Mutating an antibody against a DUF1840 protein

The target is a DUF1840 domain-containing protein from the Alcaligenaceae, and the sequence used here may be just one domain of it. Its site combines helical surface with neighboring strands and loops, offering a mixture of hydrophobic, polar and charged side chains.

The target sequence: MLVVFHSKAAAEVLMFKEHALPILKAAGKPYTDSMPDRGVITRDQLAQAIAGIENAISANPDSAIPFDNDQNDSKEHPVSQAVSFRRRAWPLLAMLKLSRDEDADVLWEPAPTTW

The binder is an antibody Fv with a heavy domain, VH, and a light domain, VL. It starts as: VH: EVQLVQSGAEVKKPGASVKVSCKASGYTFTIHFMYWVRQAPGQGLEWIGEIFPFDDYTNFNEKFKSRATLTVDTSTSTAYLELSSLRSEDTAVYYCARLDYISYWGQGTLVTVSS VL: DIQMTQSPSSLSASVGDRVTITCKASQNINKYLAWFQQKPGKAPKGLIYSASYLESGVPSRFSGSGSGTDFTLTISSLQPEDFATYYCQQDYGVPITFGQGTKVEIK

Backbone model:
Amino acid sequence: MLVVFHSKAAAEVLMFKEHALPILKAAGKPYTDSMPDRGVITRDQLAQAIAGIENAISANPDSAIPFDNDQNDSKEHPVSQAVSFRRRAWPLLAMLKLSRDEDADVLWEPAPTTW
Amino acid sequence: EVQLVQSGAEVKKPGASVKVSCKASGYTFTIHFMYWVRQAPGQGLEWIGEIFPFDDYTNFNEKFKSRATLTVDTSTSTAYLELSSLRSEDTAVYYCARLDYISYWGQGTLVTVSS
Amino acid sequence: DIQMTQSPSSLSASVGDRVTITCKASQNINKYLAWFQQKPGKAPKGLIYSASYLESGVPSRFSGSGSGTDFTLTISSLQPEDFATYYCQQDYGVPITFGQGTKVEIK
């Protein structure tokens, strides 16, 4: 099932529930093997959510961590593991950071069947 | 409506550089990866690299890493590909794309490299 | 690099036919596979992401399946607008790679 995350601070981020679940667990949600179709990361929870997701990205260390790491260090040993988790997490992480800066909640709900 | 609108066709000589622009609209530009892909005449698709505009993170296909530069201007929601030291085999259509749960492609920019 | 091998490289089919295209990855890519359609002179168009999920607005005659290394795109009843070249693409690892393409031609 496709869900949409949205905030007053940023436009929509689409994600499957199966891809969102590990990210929301890292953000501190008490989910185990399923997540609700609708929910919220409140403005008071954003700092914890950001830190949790950043820690989860570090636990899957690849060359694509989005701060000043130089990609040249991976030439001899291309880092391809866990790239998919990081790529899925980065748009939502950026939305959380923009929402923190604007003191806004982040919500999710079922995505429309047609865009 | 999401749109990616690219700059026009270019004709270059070997050894020159080209800079292709991609203006994005209809979404929050900073929180989605922008991909660059090319297609030589009669050939398949080849990934050049990616940029995450939020923090200017880039990653490249090693084949292009020494000659390709990816940048963004967040004030105009525009991504740029610059390819230097052009050769005749760089003749291709160059695409920008947002490849997510819904994919969006620019219309393509033909770059012709000939003596 | 993760190589993506499509087969067949081309096929001829009639309107109403069931068409199957395969894509094989050189290593396990889980379900991180997308399918694209491209018509001559046009940009590619997304069809399927995460191996089996239709992009919004894609007709239900398109379906994808597979995980690991073996993936399939199926068109259940070929329509005139479906004559195009089809590409698979993995985004499990870097560099992102595409299959060589499968051209579907009118018989």

Residues are numbered sequentially along each chain, not by an antibody scheme. All structures and outcomes here are model predictions, so experiments could tell a different story. Each mutant is built on the current lead, initially the starting design, and compared with it.

The first mutant has lysine in place of VH Asp55, a CDR-H2 residue with no consistent target contact. The modelled interface improves, and this becomes the current lead. Lys55 lies against target Trp90, while VL Tyr92 picks up target Ser80. Lysine's long hydrocarbon stem can probably reach an indole ring that the short aspartate cannot.

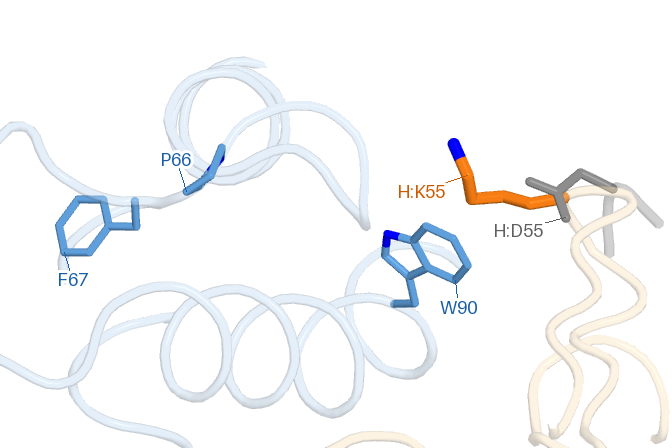
Lysine in place of VH Asp55 near target Pro66, Phe67 and Trp90, with the old side chain gray, the new one orange and target residues blue. Here and below, any dashes link polar atoms that lie close in one sampled model; the description keeps to bonds found in a majority of the models.

Next come tyrosine in place of VH Phe52, serine in place of VH Tyr57 and glycine in place of VL Asp91. Phe52 rests on target Trp90 and Pro91, Tyr57 also meets Trp90, and Asp91 grazes target Arg87. This mutant falls far behind in the prediction, with no reliable placement of the antibody. Disturbing the aromatic cover of Trp90 is a plausible cause, but the blame cannot be divided.

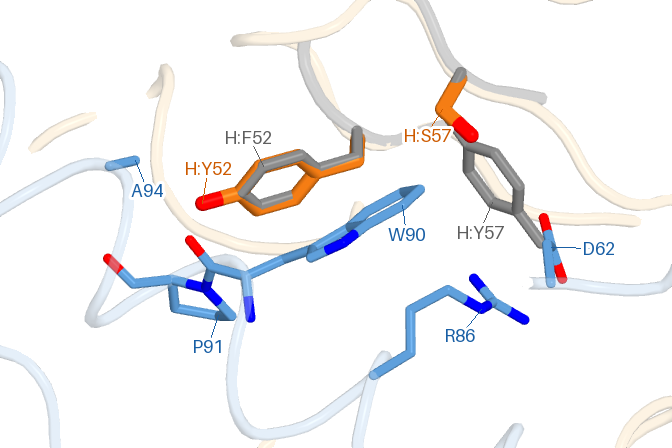
Tyrosine in place of VH Phe52 and serine in place of VH Tyr57, laid onto the lead's pose near target Trp90, Pro91 and Ala94.

Another mutant combines asparagine in place of VH Phe33, arginine in place of VH Tyr101 and aspartate in place of VL Ser56. Phe33 contacts target Arg87 and Trp90. Tyr101, in CDR-H3, covers target Leu2, Leu14, Met15 and Phe16 and hydrogen-bonds to His19, while Ser56 touches target Trp115 and bonds to its backbone. The combination is predicted to be very harmful, leaving the binding position uncertain. Trading well-seated rings for polar or charged groups probably costs hydrophobic contact, though no mutation is isolated.

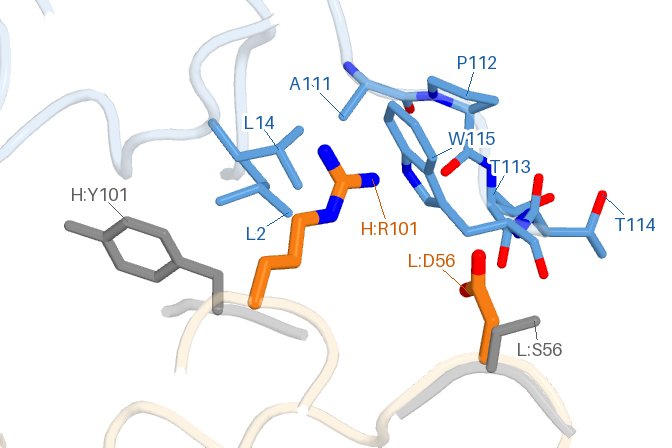
Arginine in place of VH Tyr101 and aspartate in place of VL Ser56, laid onto the lead's pose near target Leu2, Leu14 and Trp115.

Glutamine in place of VH Glu50 changes the CDR-H2 residue that forms a salt bridge with target Arg87. The modelled interface deteriorates sharply. Gln50 holds no lasting contact and the antibody shifts, with VL Asp91 now pairing with Arg87. Since glutamine has nearly the same shape as glutamate, the negative charge at this position seems to be what counts.

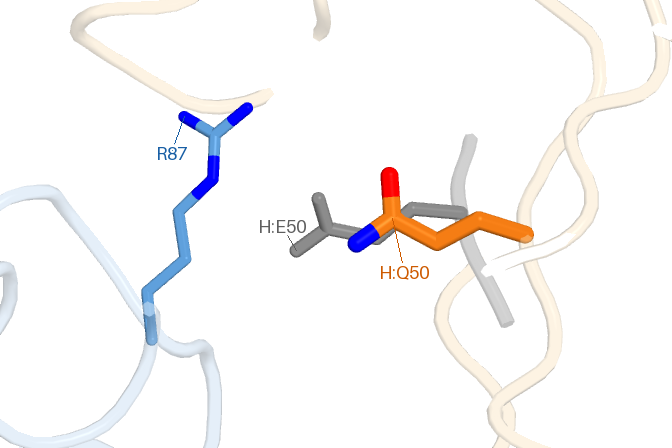
Glutamine in place of VH Glu50, beside target Arg87.

With methionine in place of VH Phe52, the ring against target Trp90 and Pro91 gives way to a flexible chain. The mutant comes out far behind, and the prediction cannot settle on an arrangement for the complex. Hydrophobicity alone is apparently insufficient here, where a flat, rigid phenyl ring may fit the tryptophan and proline especially well.

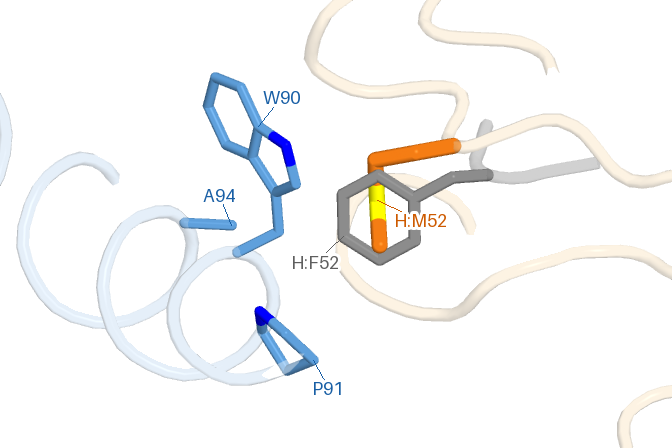
Methionine in place of VH Phe52, near target Trp90, Pro91 and Ala94.

In CDR-L3, glycine in place of VL Tyr92 removes the side chain touching target Ser80. This is predicted to be helpful, and the mutant takes over as the current lead. Gly92 only brushes target Val79, Ser80, Val83 and Arg87. Those light contacts hardly explain the gain, but losing the bulky ring may let the loop settle more comfortably.

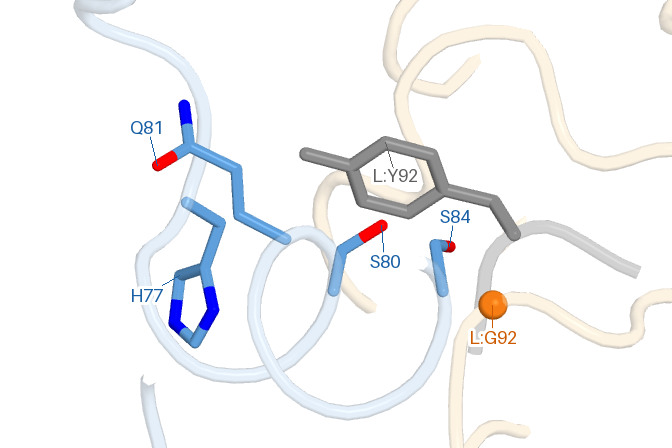
Glycine in place of VL Tyr92, near target His77, Ser80, Gln81 and Ser84.

Histidine in place of VH Tyr57 offers target Trp90 a different neighboring ring. The mutant comes out behind in the prediction. His57 still meets Trp90, and VL Ser56 bonds to the target Trp115 backbone, but VL Asp91 loses its backbone hydrogen bond to target Arg87. The smaller, more polar ring may cover the tryptophan less well.

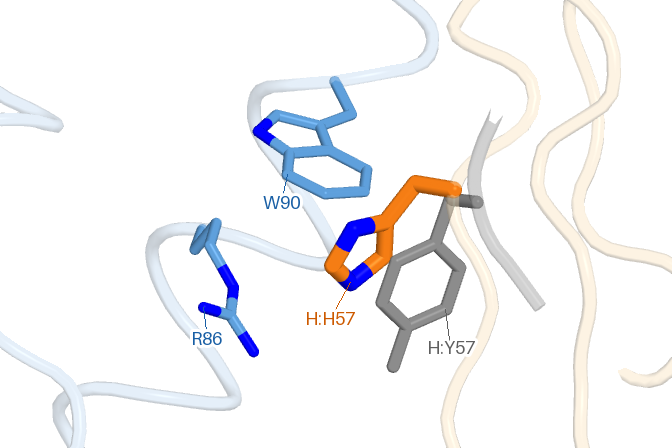
Histidine in place of VH Tyr57, near target Arg86 and Trp90.

The next mutant carries arginine in place of VH Tyr57, valine in place of VH Tyr101 and aspartate in place of VL Gly93. The tyrosines contact target Trp90 and the patch around Leu14 and Phe16, respectively, while Gly93 skims target Val83 and Arg87. The modelled interface deteriorates badly. Arg57 keeps Trp90 and Asp93 makes only glancing contacts, but Val101 retains just Leu2 and Leu14, giving up Met15, Phe16 and His19. The antibody shifts, bringing VH Lys55 near the like charge of target Lys97. Valine's short reach is a likely contributor, although the mutations cannot be separated.

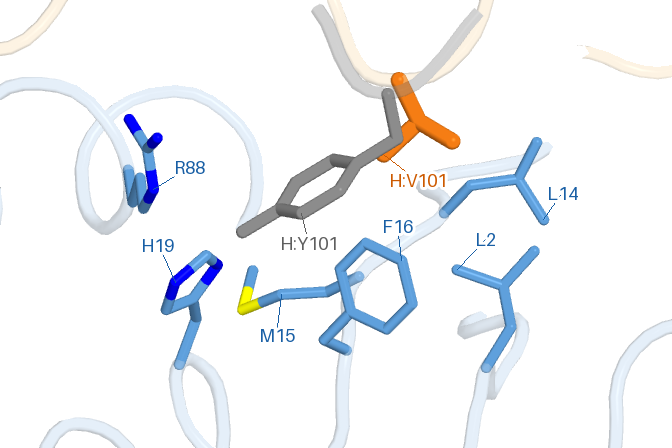
Valine in place of VH Tyr101, near target Leu2, Leu14, Met15, Phe16 and His19.

Asparagine in place of VL Gly93 adds a side chain where the loop passes lightly over target Val83 and Arg87. The prediction finds it harmful. Asn93 reaches target Ser80 and VH Tyr35 gains a hydrogen bond to Arg87, but VL Ile96 loses its contact with that arginine. The amide may be bulky enough to displace the loop.

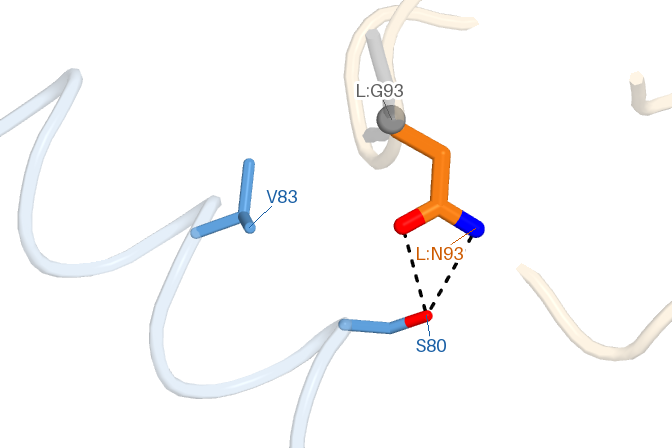
Asparagine in place of VL Gly93, beside target Ser80 and Val83.

In CDR-L1, tyrosine in place of VL Asn30 enlarges a residue that has no regular partner on the target. The mutation is predicted to be harmless but no real help, so it is not kept. Tyr30 hydrogen-bonds to target Gln81, perhaps gaining little because water serves such a peripheral polar group equally well.

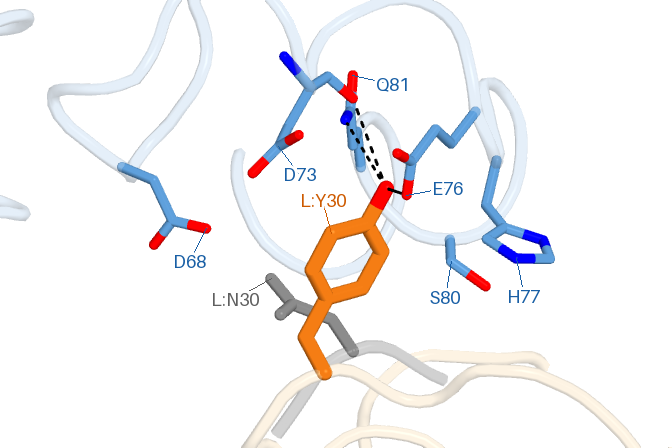
Tyrosine in place of VL Asn30, near target Glu76, His77, Ser80 and Gln81.

Threonine in place of VL Asp91 alters a residue whose backbone hydrogen-bonds to target Arg87. The modelled interface deteriorates. Thr91 has no stable contact and the antibody moves, parting VL Ile96 from Arg87 and VL Tyr32 from target Ser84. A new salt bridge between VL Lys31 and target Glu18 does not compensate. Aspartate may help position the loop, or supply useful negative charge near the arginine.

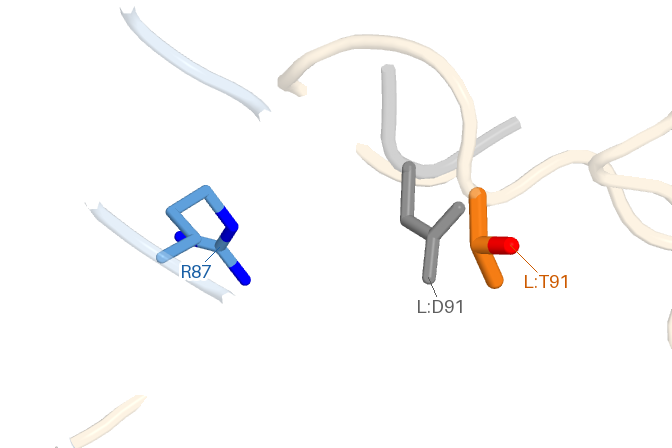
Threonine in place of VL Asp91, beside target Arg87.

Then come glycine in place of VL Ile29, histidine in place of VL Tyr53 and isoleucine in place of VL Val94. Ile29 has no persistent target contact, Tyr53 lies on target Phe16, and Val94 grazes target Val83 and Arg87. The prediction is essentially level, and the current lead stays. Gly29 remains out of contact, His53 keeps Phe16, and Ile94 sits more firmly against Val83. These positions may be tolerant, or gains and losses may cancel.

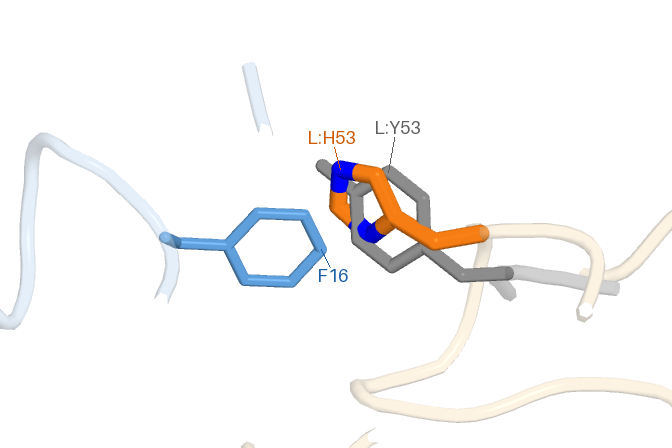
Histidine in place of VL Tyr53, beside target Phe16.

Tryptophan in place of VH Phe54 expands the CDR-H2 ring lying against target Ala94, Lys97 and Leu98. This mutant lands far behind in the prediction. Trp54 keeps Ala94 and Lys97 but misses Leu98, and VL Asp91 loses its backbone bond to target Arg87. The indole is probably too large to sit as phenylalanine does on this helix.

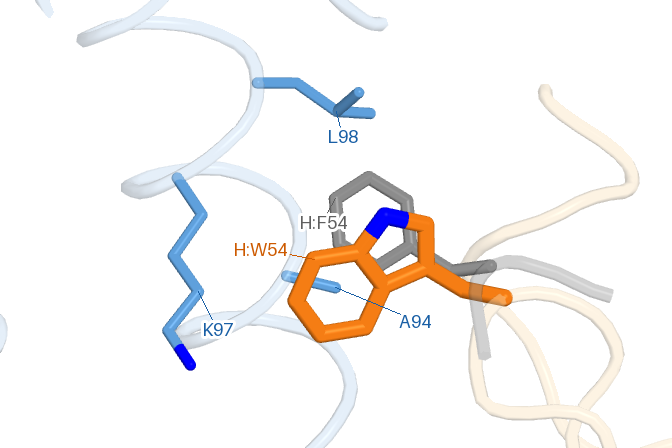
Tryptophan in place of VH Phe54, near target Ala94, Lys97 and Leu98.

Another mutant has glutamate in place of VL Tyr32, serine in place of VL Gly93 and serine in place of VL Pro95. Tyr32 contacts target Ser84 and Arg88, Gly93 skims target Val83 and Arg87, and Pro95 has no consistent contact. The mutant comes out ahead in the prediction and becomes the current lead. Glu32 hydrogen-bonds to Ser84 and forms a salt bridge with Arg88. Ser93 bonds to the backbone of target His77, Ser95 touches that histidine, and the backbones of Ser93 and VL Val94 both bond to Arg87. Charge pairing and a better-fitting CDR-L3 could each contribute, with serine perhaps small enough to fit where asparagine does not, but the credit belongs to the set.

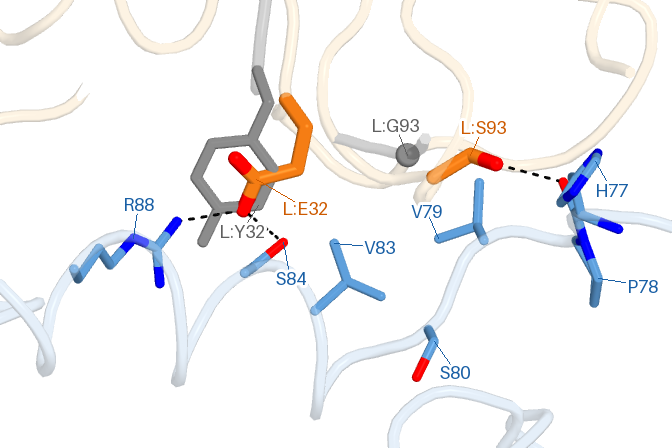
Glutamate in place of VL Tyr32 and serine in place of VL Gly93, near target His77, Ser80, Ser84 and Arg88.

Arginine in place of VH Ile31 changes the CDR-H1 residue nestled against target Ala94 and Met95. It is predicted to be very harmful, and no dependable model of the complex emerges. A long, charged side chain probably cannot be accommodated on this hydrophobic patch.

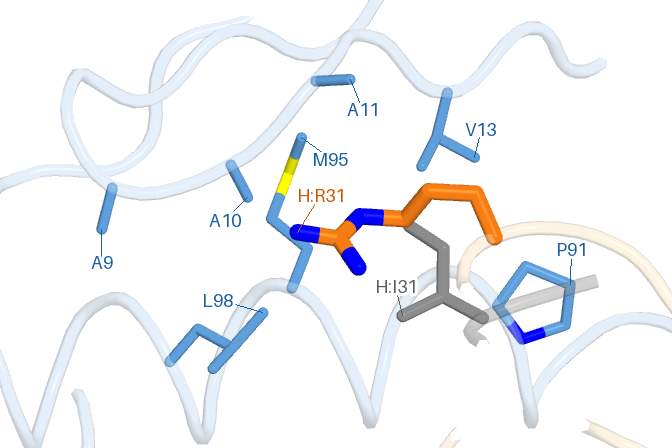
Arginine in place of VH Ile31, near target Val13, Pro91, Met95 and Leu98.

The following mutant brings aspartate in place of VH Phe33, glutamate in place of VH Tyr104 and leucine in place of VL Tyr49. Phe33 contacts target Arg87 and Trp90, Tyr104 brushes target Trp115, and the framework residue Tyr49 touches target Leu2. The modelled interface deteriorates severely. None of the replacements maintains contact, and VH Ile31, His32 and Phe52 also lose interactions. Even beside Arg87, the acid finds no partner. Phe33 is a suspect, since both mutants lacking it fare badly, but each carries other mutations.

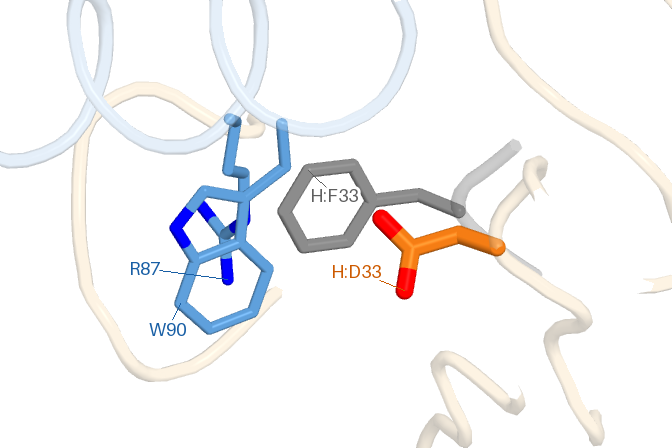
Aspartate in place of VH Phe33, near target Arg87 and Trp90.

Glutamine in place of VL Ser50 lengthens a CDR-L2 residue that only just reaches target His19. The prediction is about unchanged, and the mutation is not carried forward. Gln50 contacts target Phe16 and His19 and hydrogen-bonds to the latter. These additions may merely offset the cost of fixing a flexible polar side chain in place.

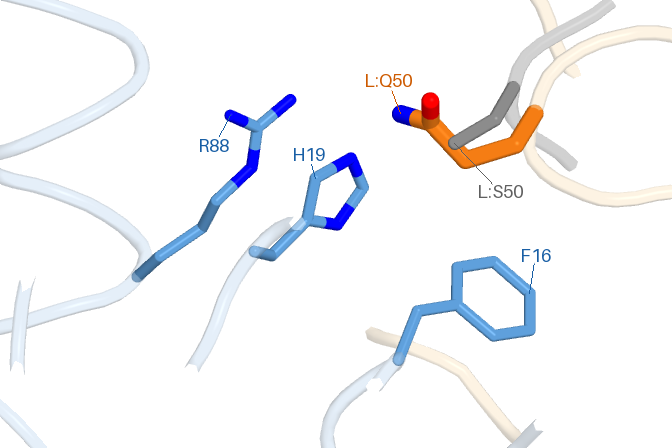
Glutamine in place of VL Ser50, near target Phe16, His19 and Arg88.

The best design overall has lysine in place of VH Asp55, glutamate in place of VL Tyr32, glycine in place of VL Tyr92, and serine in place of both VL Gly93 and Pro95. It comes out far ahead of the start, with a confidently predicted interface.

Its sequences: VH: EVQLVQSGAEVKKPGASVKVSCKASGYTFTIHFMYWVRQAPGQGLEWIGEIFPFKDYTNFNEKFKSRATLTVDTSTSTAYLELSSLRSEDTAVYYCARLDYISYWGQGTLVTVSS VL: DIQMTQSPSSLSASVGDRVTITCKASQNINKELAWFQQKPGKAPKGLIYSASYLESGVPSRFSGSGSGTDFTLTISSLQPEDFATYYCQQDGSVSITFGQGTKVEIK

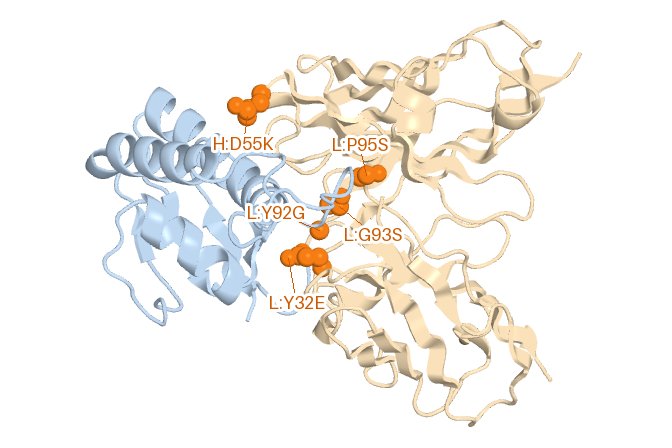
The final complex, with the target pale blue, the binder pale orange and side chains that differ from the start shown as orange spheres.

For this target, the predictions favor a closely fitted hydrophobic surface over the helix from Trp90 to Leu98: isoleucine at VH 31, phenylalanine at VH 52 and 54, tyrosine at VH 57 and a long lysine at VH 55. They also support keeping VH Phe33 against Trp90 and VH Tyr101 across the target's strands and His19, though those positions are changed only in combination. The target's arginines favor acidic partners, clearly VH Glu50 for Arg87 and probably VL Glu32 for Arg88. In CDR-L3, the preference is for Asp91 followed by small residues, with glycine at 92 and serines at 93 and 95, allowing backbone hydrogen bonds to target Ser80 and Arg87.

The predictions argue against neutralizing VH Glu50, putting arginine at VH 31, swapping the CDR-H2 rings for larger, smaller or flexible side chains, and crowding CDR-L3. Extra hydrogen bonds from VL 30 or 50 bring no clear predicted benefit.